The target is a UTRA domain-containing protein from Erysipelotrichaceae, and the sequence shown may be one domain of it. UTRA domains are best known as the ligand-sensing parts of bacterial transcription regulators. The binder is a nanobody, a single antibody domain that meets its target mainly through three loops, CDR1, CDR2 and CDR3. All structures here are computed models, and whether a swap helps or hurts binding is likewise a computed prediction that no experiment has checked.

Target sequence: MYRIKRLYYLDGKPYIYFTHYLPGNIKLDHIEDDNAFSIYMQLYKNKQFISNFHDEFYIEEPEEYILKALELEKGPLLGRKRMTYNENGEVIEVSFAQYNTKIHHYVIDYQA

Starting nanobody: QVQLVESGGGLVQAGGSLRLSCAVSGRTSNIDFVGWFRQAPGKEREFVATILLKFDVALYADSVKGRFTISRDTAKNMVFLQMNSLKIEDTALYYCAVELESEEVEVVDGNEFDYWGQGTQVTVSS

Here is the predicted structure of the unmutated complex.
């Protein structure tokens, strides 16, 4: 199993701390420290075709190293747990994210 | 310092079931995930299943999905692998492994965990 921790910036400010978990049979390309790397493109390259997501949102007190990476003194922060499913209903990726919503809100638009 | 002791291996007929246990001891507060790996003679070690301890979420290799279930007993620091519908191809030495939480922004190779057990042999006969 792979664990990938990435820090995403918005307008030069640390916005999201991501932690991704992938099955160990996924083959990753060379991972560079640029924002062009996409976990979902890696899944696609490994013939894992995303069907749907399951997202859970919560308020959390993050670990101190996450606060430090986000350049924050204290929480709480908006947390997201995501389960990514393929076309066979199998989990192919699990991720956890901590958002600095003072930089940008988390926005969800639904189709009804 | 984390110590891992596997148990529950043995000989079983194809189609049968086994339950492996991994007792985790030592400095367990910083464990991110616990995984099961296996190695058949002359082959590379391969990923089987993992459980994310903080969130109680599991990931599986394609070859074992629907047949194997990883679980844990938080109170006893035990991790289990329930193996059903066993095949001859499942014959291997099964390892429990632990990956600690890391503060670094990094990629961790899925086959290089911080601590490993000694392994327990599973032999599936026809």
């Amino acid at each position: 199993m792979y664990r990938i921790k990435r820090l995403y910036y918005l307008d030069g400010k640390p916005y999201i701390y991501f932690t991704h978990y992938l099955p160990g049979n996924i083959k990753l390309d060379h991972i560079e420290d640029d924002n062009a790397f996409s976990i979902y493109m890696q899944l696609y390259k490994n013939k894992q075709f995303i069907s749907n997501f399951h997202d859970e949102f919560y308020i959390e007190e993050p670990e101190e190293y996450i606060l430090k990476a986000l350049e924050l003194e204290k929480g709480p922060l908006l947390g997201r747990k995501r389960m990514t499913y393929n076309e066979n209903g199998e989990v192919i990726e699990v991720s956890f994210a901590q958002y600095n919503t003072k930089i940008h809100h988390y926005v969800i638009d639904y189709q009804a | 310092q984390v110590q891992l002791v596997e148990s529950g291996g043995g000989l079983v007929q194809a189609g049968g079931s086994l339950r492996l246990s991994c007792a985790v001891s030592g400095r367990t507060s910083n464990i991110d995930f616990v995984g099961w790996f296996r190695q058949a003679p002359g082959k590379e070690r391969e990923f089987v299943a993992t459980i994310l301890l903080k969130f109680d979420v599991a990931l599986y290799a394609d070859s074992v999905k629907g047949r194997f279930t990883i679980s844990r007993d938080t109170a006893k620091n035990m991790v289990f692998l329930q193996m059903n519908s066993l095949k001859i191809e499942d014959t291997a030495l099964y390892y429990c492994a632990v990956e600690l939480e890391s503060e670094e922004v990094e990629v961790v190779d899925g086959n290089e965990f911080d601590y490993w057990g000694q392994g327990t042999q599973v032999t599936v006969s026809s």

Both chains are numbered sequentially as shown, so the nanobody numbers do not follow an antibody scheme.

The site centers on the target's first strand, Y2 to L7, which is rich in basic residues: R3, K5 and R6. Beside it lie M1, Y21 and L22, and a greasy patch formed by V91, V94, M83 and F96. Acidic residues E60, E90 and E93 are scattered around the edge, and Y65 sits on a nearby helix.

The starting nanobody answers this surface in two ways. Its CDR3 is strongly acidic: E99 and E106 form salt bridges with R3, E101 forms one with K5, and backbone hydrogen bonds run between the loop and the target's first strand. Its CDR2 is mostly hydrophobic, with L52, V57 and L59 covering the patch around V94. In CDR1, D32 pairs with R3 and F33 lies against M1, R3 and Y21.

The first mutant carries V57P, in CDR2 facing M83 and V94. Its predicted affinity increases by a large margin, and it becomes the current lead. P57 keeps the same two neighbors that V57 had. The new contacts appear at K54 of the binder, which now forms a salt bridge with the target's E60 and lies against Y58 and F96. Proline is more rigid than valine, so it may help hold CDR2 in a shape that lets K54 reach this acidic spot.

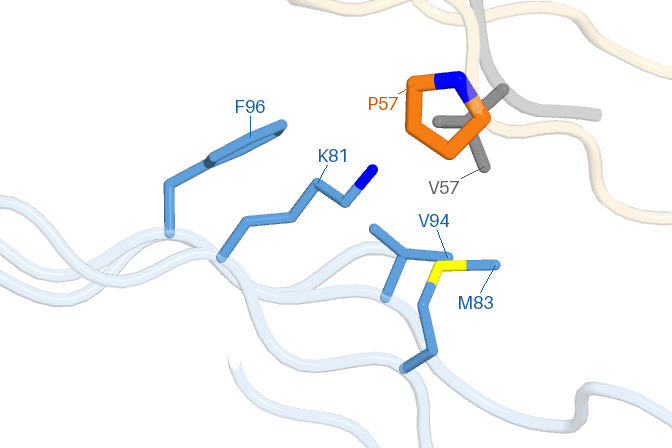
V57P in CDR2, with the old side chain in gray, the new one in orange and target residues K81, M83, V94 and F96 in blue. Throughout, dashed lines are the polar contacts of just the one model drawn; the text goes by what most predictions agree on, which may be fewer bonds.

The next mutant tests E103D in CDR3, beside the target's Y65. Predicted affinity is essentially unchanged, and the current lead stays. Aspartate has the same negative charge as glutamate on a side chain one carbon shorter, and it still rests against Y65. Keeping the charge while trimming the length is probably too mild a change to matter here.

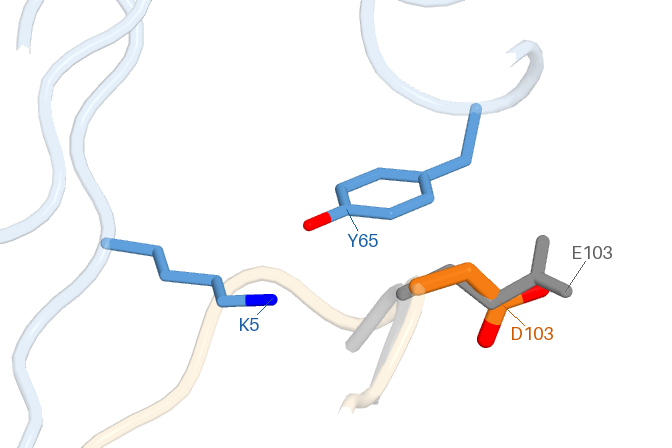
E103D in CDR3, shown with target residues K5 and Y65.

L59F + V105K changes CDR2 and CDR3 together. The predicted effect is negative, so neither swap is kept. In the current lead, L59 sits among M1, Y21, L22, P23, V91, E93 and V94; F59 keeps most of these neighbors but loses L22. V105 lies against K5, whereas K105 places a positive charge close to the target's R6. That repulsion may contribute, but F47 of the binder also loses its contacts with M1, P23 and G24, and the pair cannot be untangled.

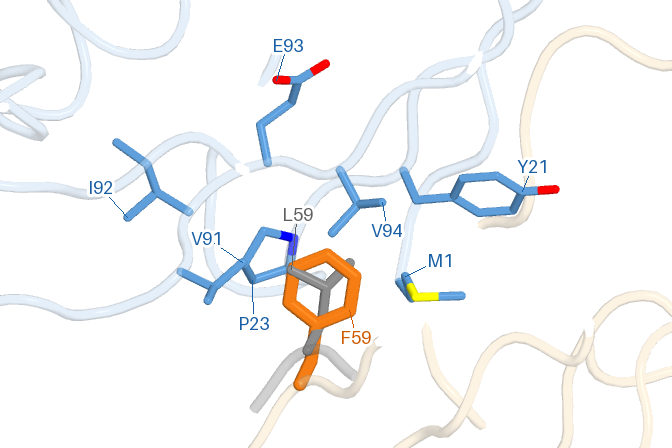
L59F in CDR2, shown with target residues M1, Y21, P23, V91, I92, E93 and V94.

E103K returns to the CDR3 position beside Y65, this time reversing the charge. Predicted affinity decreases, and the current lead is retained. K103 still lies against Y65, so contact with the ring is not what is missing, although F47 loses its touch on G24. The likelier problem is charge: a lysine adds a positive group to a loop that faces a basic strand, while the aspartate tried earlier stayed negative.

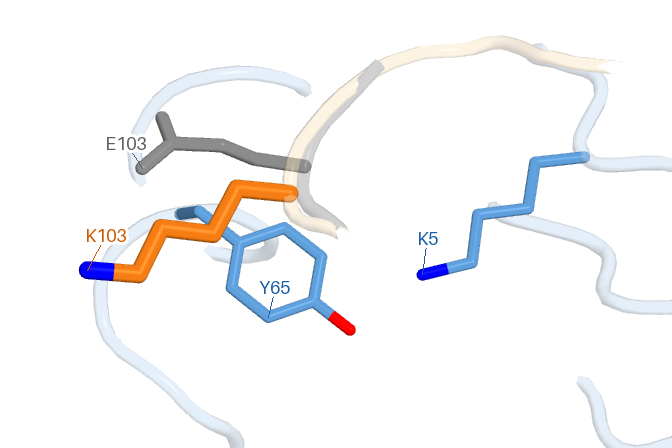
E103K in CDR3, shown with target residues K5 and Y65.

V105I makes a small hydrophobic side chain in CDR3 slightly larger. The prediction shows no clear change, and the current lead stands. I105 keeps the contact with K5 and adds one with Y17 of the target. Valine and isoleucine are so alike in character that the extra reach seems to bring little.

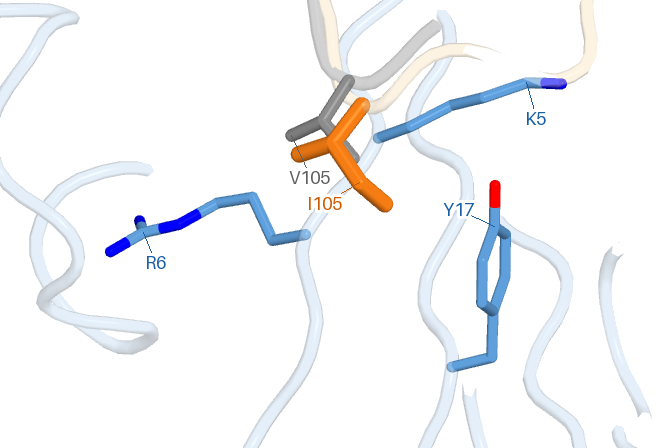
V105I in CDR3, shown with target residues K5, R6 and Y17.

A58L enlarges a small CDR2 residue between P57 and L59. Predicted affinity falls steeply, and the swap is dropped. Neither A58 nor L58 does more than graze V91, so the direct contact explains nothing. What disappears is the whole set of K54 contacts, with Y58, E60 and F96. The added bulk may disturb how CDR2 presents its neighboring side chains.

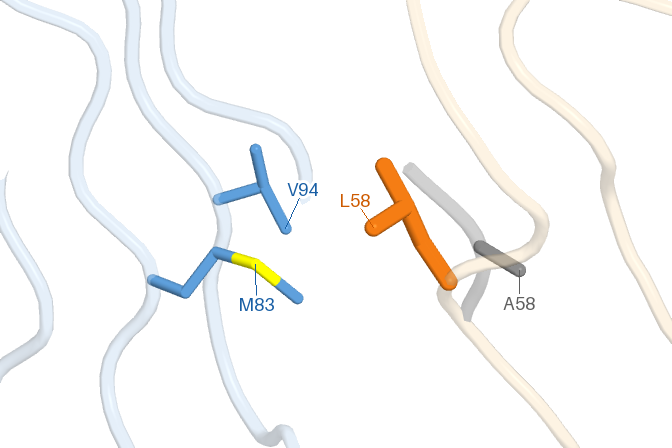
A58L in CDR2, shown with target residues M83 and V94.

V107F puts an aromatic ring in CDR3 where a valine meets I4 and I31 of the target. The predicted effect is strongly negative, and V107 remains in the current lead. F107 still touches I31 but loses I4, while K54 loses Y58 and L59 loses E93. Phenylalanine is hydrophobic too, so size is the more likely fault: the ring may be too large for the space valine fills.

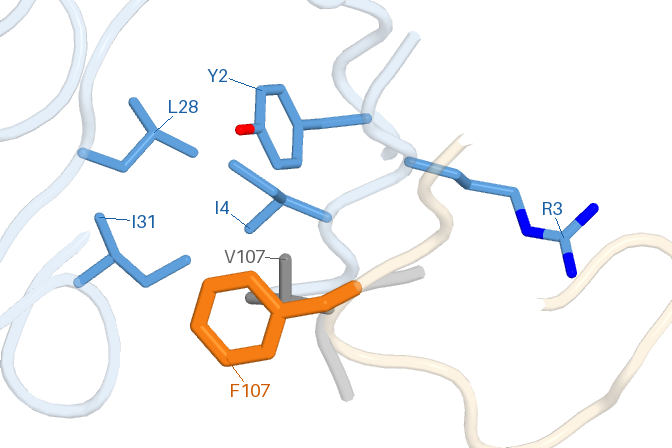
V107F in CDR3, shown with target residues Y2, R3, I4, L28 and I31.

P57M + E101L replaces the CDR2 proline and an acidic CDR3 residue. This mutant is predicted to bind much more weakly, and both original residues stay. M57 reaches K81 as well as M83 and V94, so it has no shortage of contact. E101, however, has a salt bridge with K5 and a hydrogen bond to Y65, and L101 can replace neither; it only brushes R3. K54 also loses its contacts with Y58 and F96. Loss of charge pairing is a reasonable suspect, though the proline's share remains unknown.

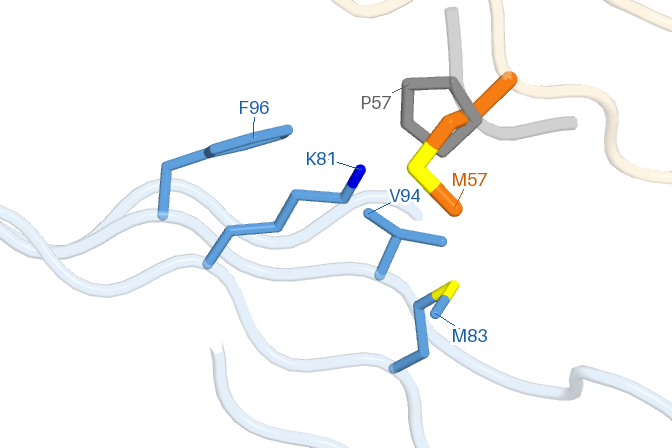
P57M in CDR2, shown with target residues K81, M83, V94 and F96.

L59G removes the side chain at the CDR2 position surrounded by M1, Y21, L22, P23, V91, E93 and V94. Predicted affinity drops sharply, and L59 is kept. The complex can no longer be modelled reliably, so no new contacts can be described. Glycine has no side chain to cover this hydrophobic surface, which is probably reason enough.

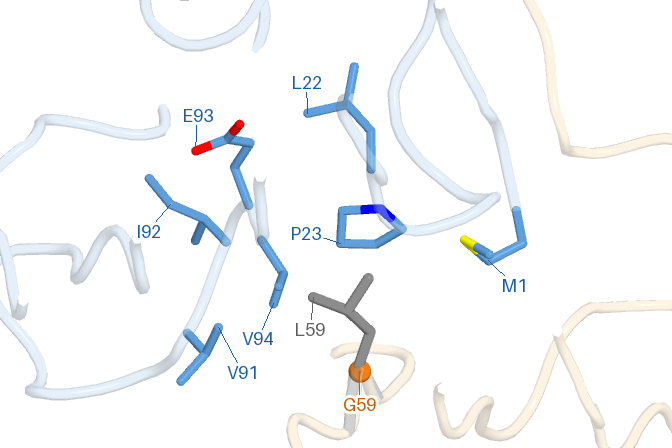
L59G in CDR2, laid onto the earlier design's pose, with target residues M1, L22, P23, V91, I92, E93 and V94.

K54H + G110L alters the CDR2 lysine near E60 and a CDR3 glycine whose backbone is hydrogen-bonded to that of M1. The outcome is a large predicted loss, and the current lead does not change. The model gives no dependable placement for this mutant. Histidine is mostly uncharged at neutral pH, so the salt bridge with E60 may weaken, but leucine at 110 could equally be to blame.

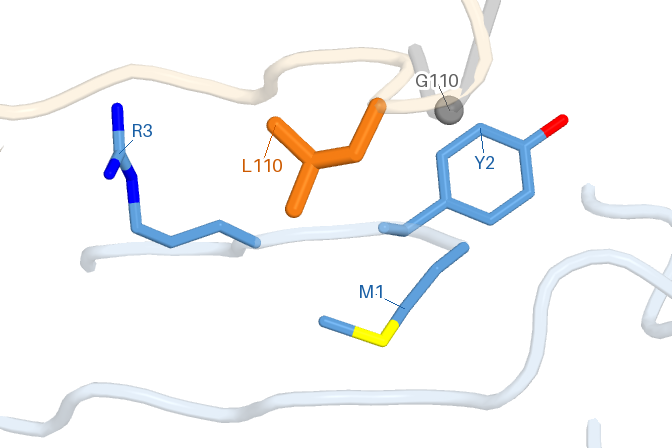
G110L in CDR3, shown with target residues M1, Y2 and R3.

K54V + L59I makes two changes within CDR2. Predicted affinity decreases greatly, and both swaps are discarded. Again the binding pose is too uncertain to read contacts from. Valine cannot form the salt bridge that K54 makes with E60, whereas isoleucine is as hydrophobic as the leucine it replaces. The lost charge is the more obvious suspect, but nothing here separates the two.

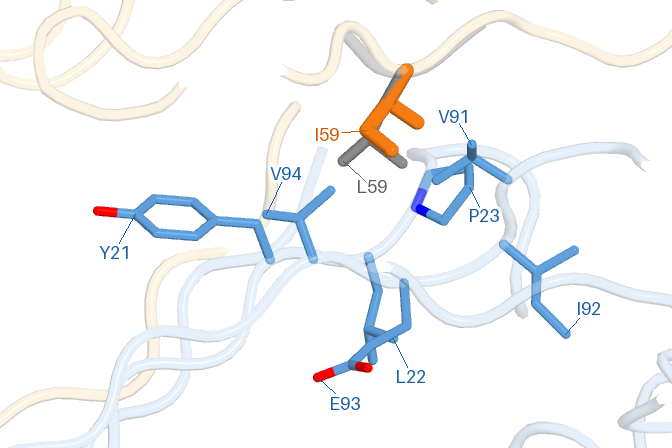
L59I in CDR2, laid onto the earlier design's pose, with target residues Y21, L22, P23, V91, I92, E93 and V94.

K54Q + E104Q removes one charge from CDR2 and one from CDR3. The predicted effect is heavily negative, so K54 and E104 stay. No trustworthy pose emerges for this mutant either. Glutamine is polar and fairly long, but it has no charge to pair with E60. E104 merely skims K5 in the current lead, though its negative charge could still matter next to a basic strand.

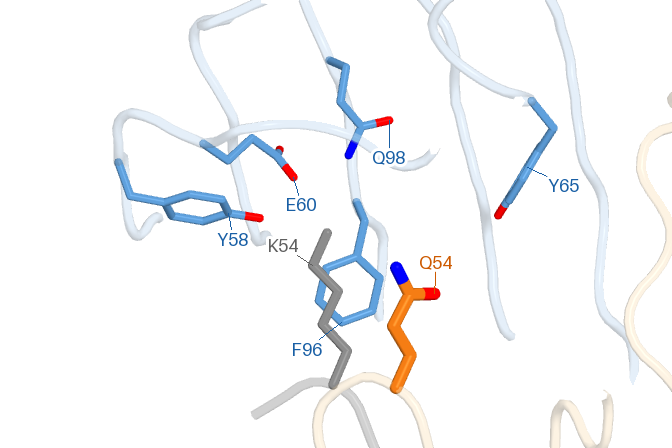
K54Q in CDR2, shown with target residues Y58, E60, Y65, F96 and Q98.

L52I + E99P combines a CDR2 swap near Y21 and V94 with the loss of a CDR3 acid. Predicted affinity stays about level, and the current lead is unchanged. I52 keeps both neighbors and adds F96. P99 gives up the salt bridge with R3 but lies against that residue, and D32 gains contact with R3 too. L59 picks up I92, while D62 loses its hydrogen bond to N25. Gains and losses may offset each other, with D32 still offering R3 a negative partner.

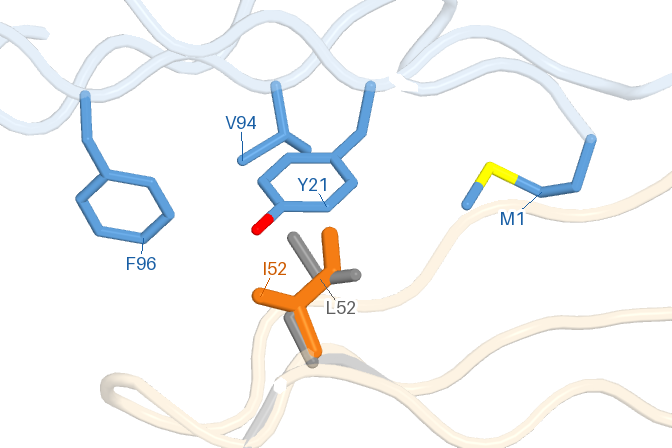
L52I in CDR2, shown with target residues M1, Y21, V94 and F96.

F33Y adds a hydroxyl group to the CDR1 ring that lies against M1, R3 and Y21. Predicted affinity increases, and the current lead now carries both V57P and F33Y. Y33 keeps all three neighbors, and the only listed difference is a lost contact between V105 and K5. The contacts therefore do not explain the gain. A more polar ring may simply suit a place shared by hydrophobic and charged residues.

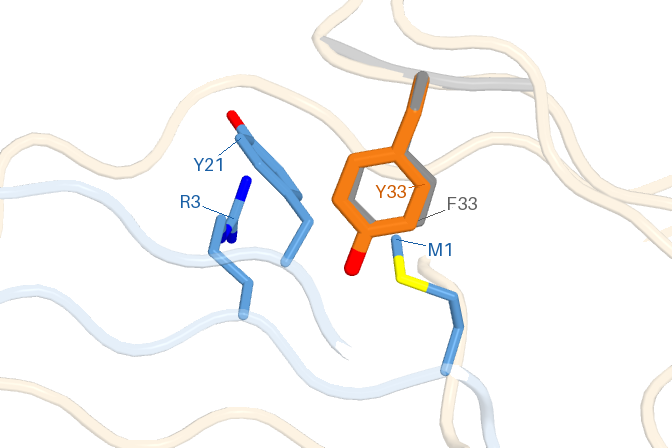
F33Y in CDR1, shown with target residues M1, R3 and Y21.

K54L + V105Y pairs a CDR2 swap with a much larger side chain in CDR3. A steep predicted loss follows, and neither change is adopted. In the current lead, K54 bridges to E60 and lies against F96, while V105 now rests against L7 and A69. The mutant's own contacts cannot be modelled with confidence. Leucine could still offer hydrophobic contact but no charge for E60; the bulk of Y105 may also hurt.

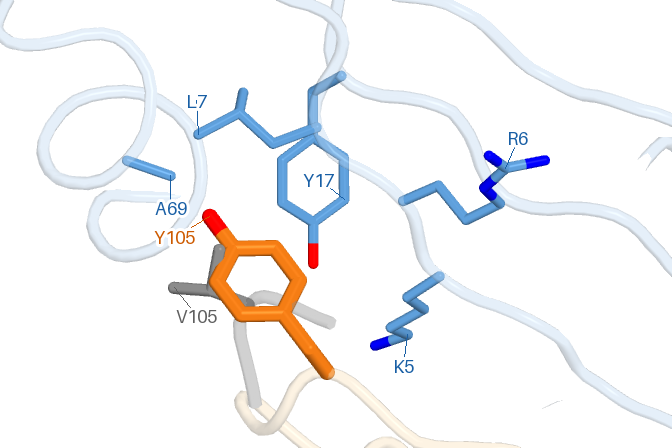
V105Y in CDR3, shown with target residues K5, R6, L7, Y17 and A69.

G110Y places a large aromatic side chain at a CDR3 glycine that only skims M1 and Y2. The prediction barely moves, and the current lead holds. Y110 lies against Y2, a fuller contact than glycine can make. That contact appears to add little, but the result also suggests that this position can accept bulk.

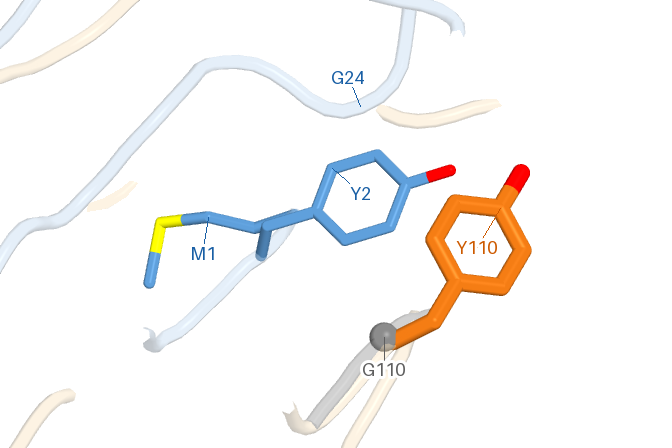
G110Y in CDR3, shown with target residues M1, Y2 and G24.

L52I + E106G joins the CDR2 swap seen before with the removal of a CDR3 acid. The predicted effect is positive, and both changes enter the current lead. I52 keeps the same neighbors as L52, Y21 and V94. E106 lies against R6 but also sits near the target's D34, a like charge. G106 removes that charge and forms a backbone-to-backbone hydrogen bond with K5, while V105 gains contact with R6 and Y17. Relief of repulsion may help, though L52I's share is not isolated.

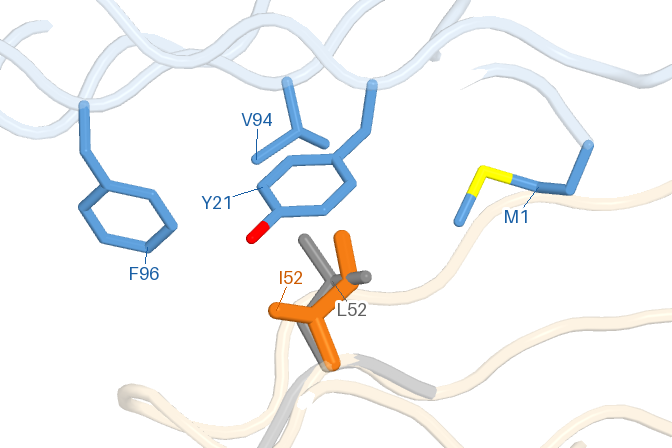
L52I in CDR2, shown with target residues M1, Y21, V94 and F96.

The best design overall carries V57P, F33Y, L52I and E106G, and its predicted affinity is far above that of the starting nanobody.

Best nanobody: QVQLVESGGGLVQAGGSLRLSCAVSGRTSNIDYVGWFRQAPGKEREFVATIILKFDPALYADSVKGRFTISRDTAKNMVFLQMNSLKIEDTALYYCAVELESEEVGVVDGNEFDYWGQGTQVTVSS

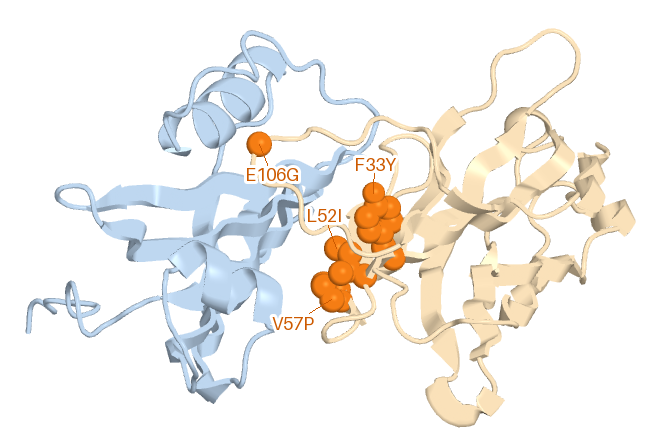
The whole complex, with the target in pale blue, the nanobody in pale orange and the side chains that differ from the start as orange spheres.

What this target wants, as far as the predictions go, is a binder that matches its charges and covers its greasy patch without crowding. In CDR2, they favor a lysine at 54, where it can pair with E60. Histidine, valine, glutamine and leucine all come with large predicted losses there, though always alongside a second swap. Proline at 57 is favored over valine on direct evidence, and small alanine is favored over leucine at 58. Position 59 needs a hydrophobic side chain, since glycine fares badly; leucine is the safest choice, because phenylalanine and isoleucine were tried only in losing pairs. Position 52 accepts leucine or isoleucine.

In CDR1, tyrosine is preferred to phenylalanine at 33, and the untested D32 offers R3 a salt bridge. In CDR3, an acid suits position 103, where lysine is predicted to weaken binding. Acids are not needed everywhere, however: replacing E99 or E106 was tolerated or better within a pair. A modest hydrophobic residue fits 105, and valine is preferred to phenylalanine at 107. Position 110 tolerates tyrosine, while leucine there remains unresolved.

The things to avoid are added positive charge facing R3, K5 and R6, loss of the positive charge near E60, and extra bulk at 58 or 107. New contacts alone are a poor guide: several mutants gain or keep them without any predicted benefit.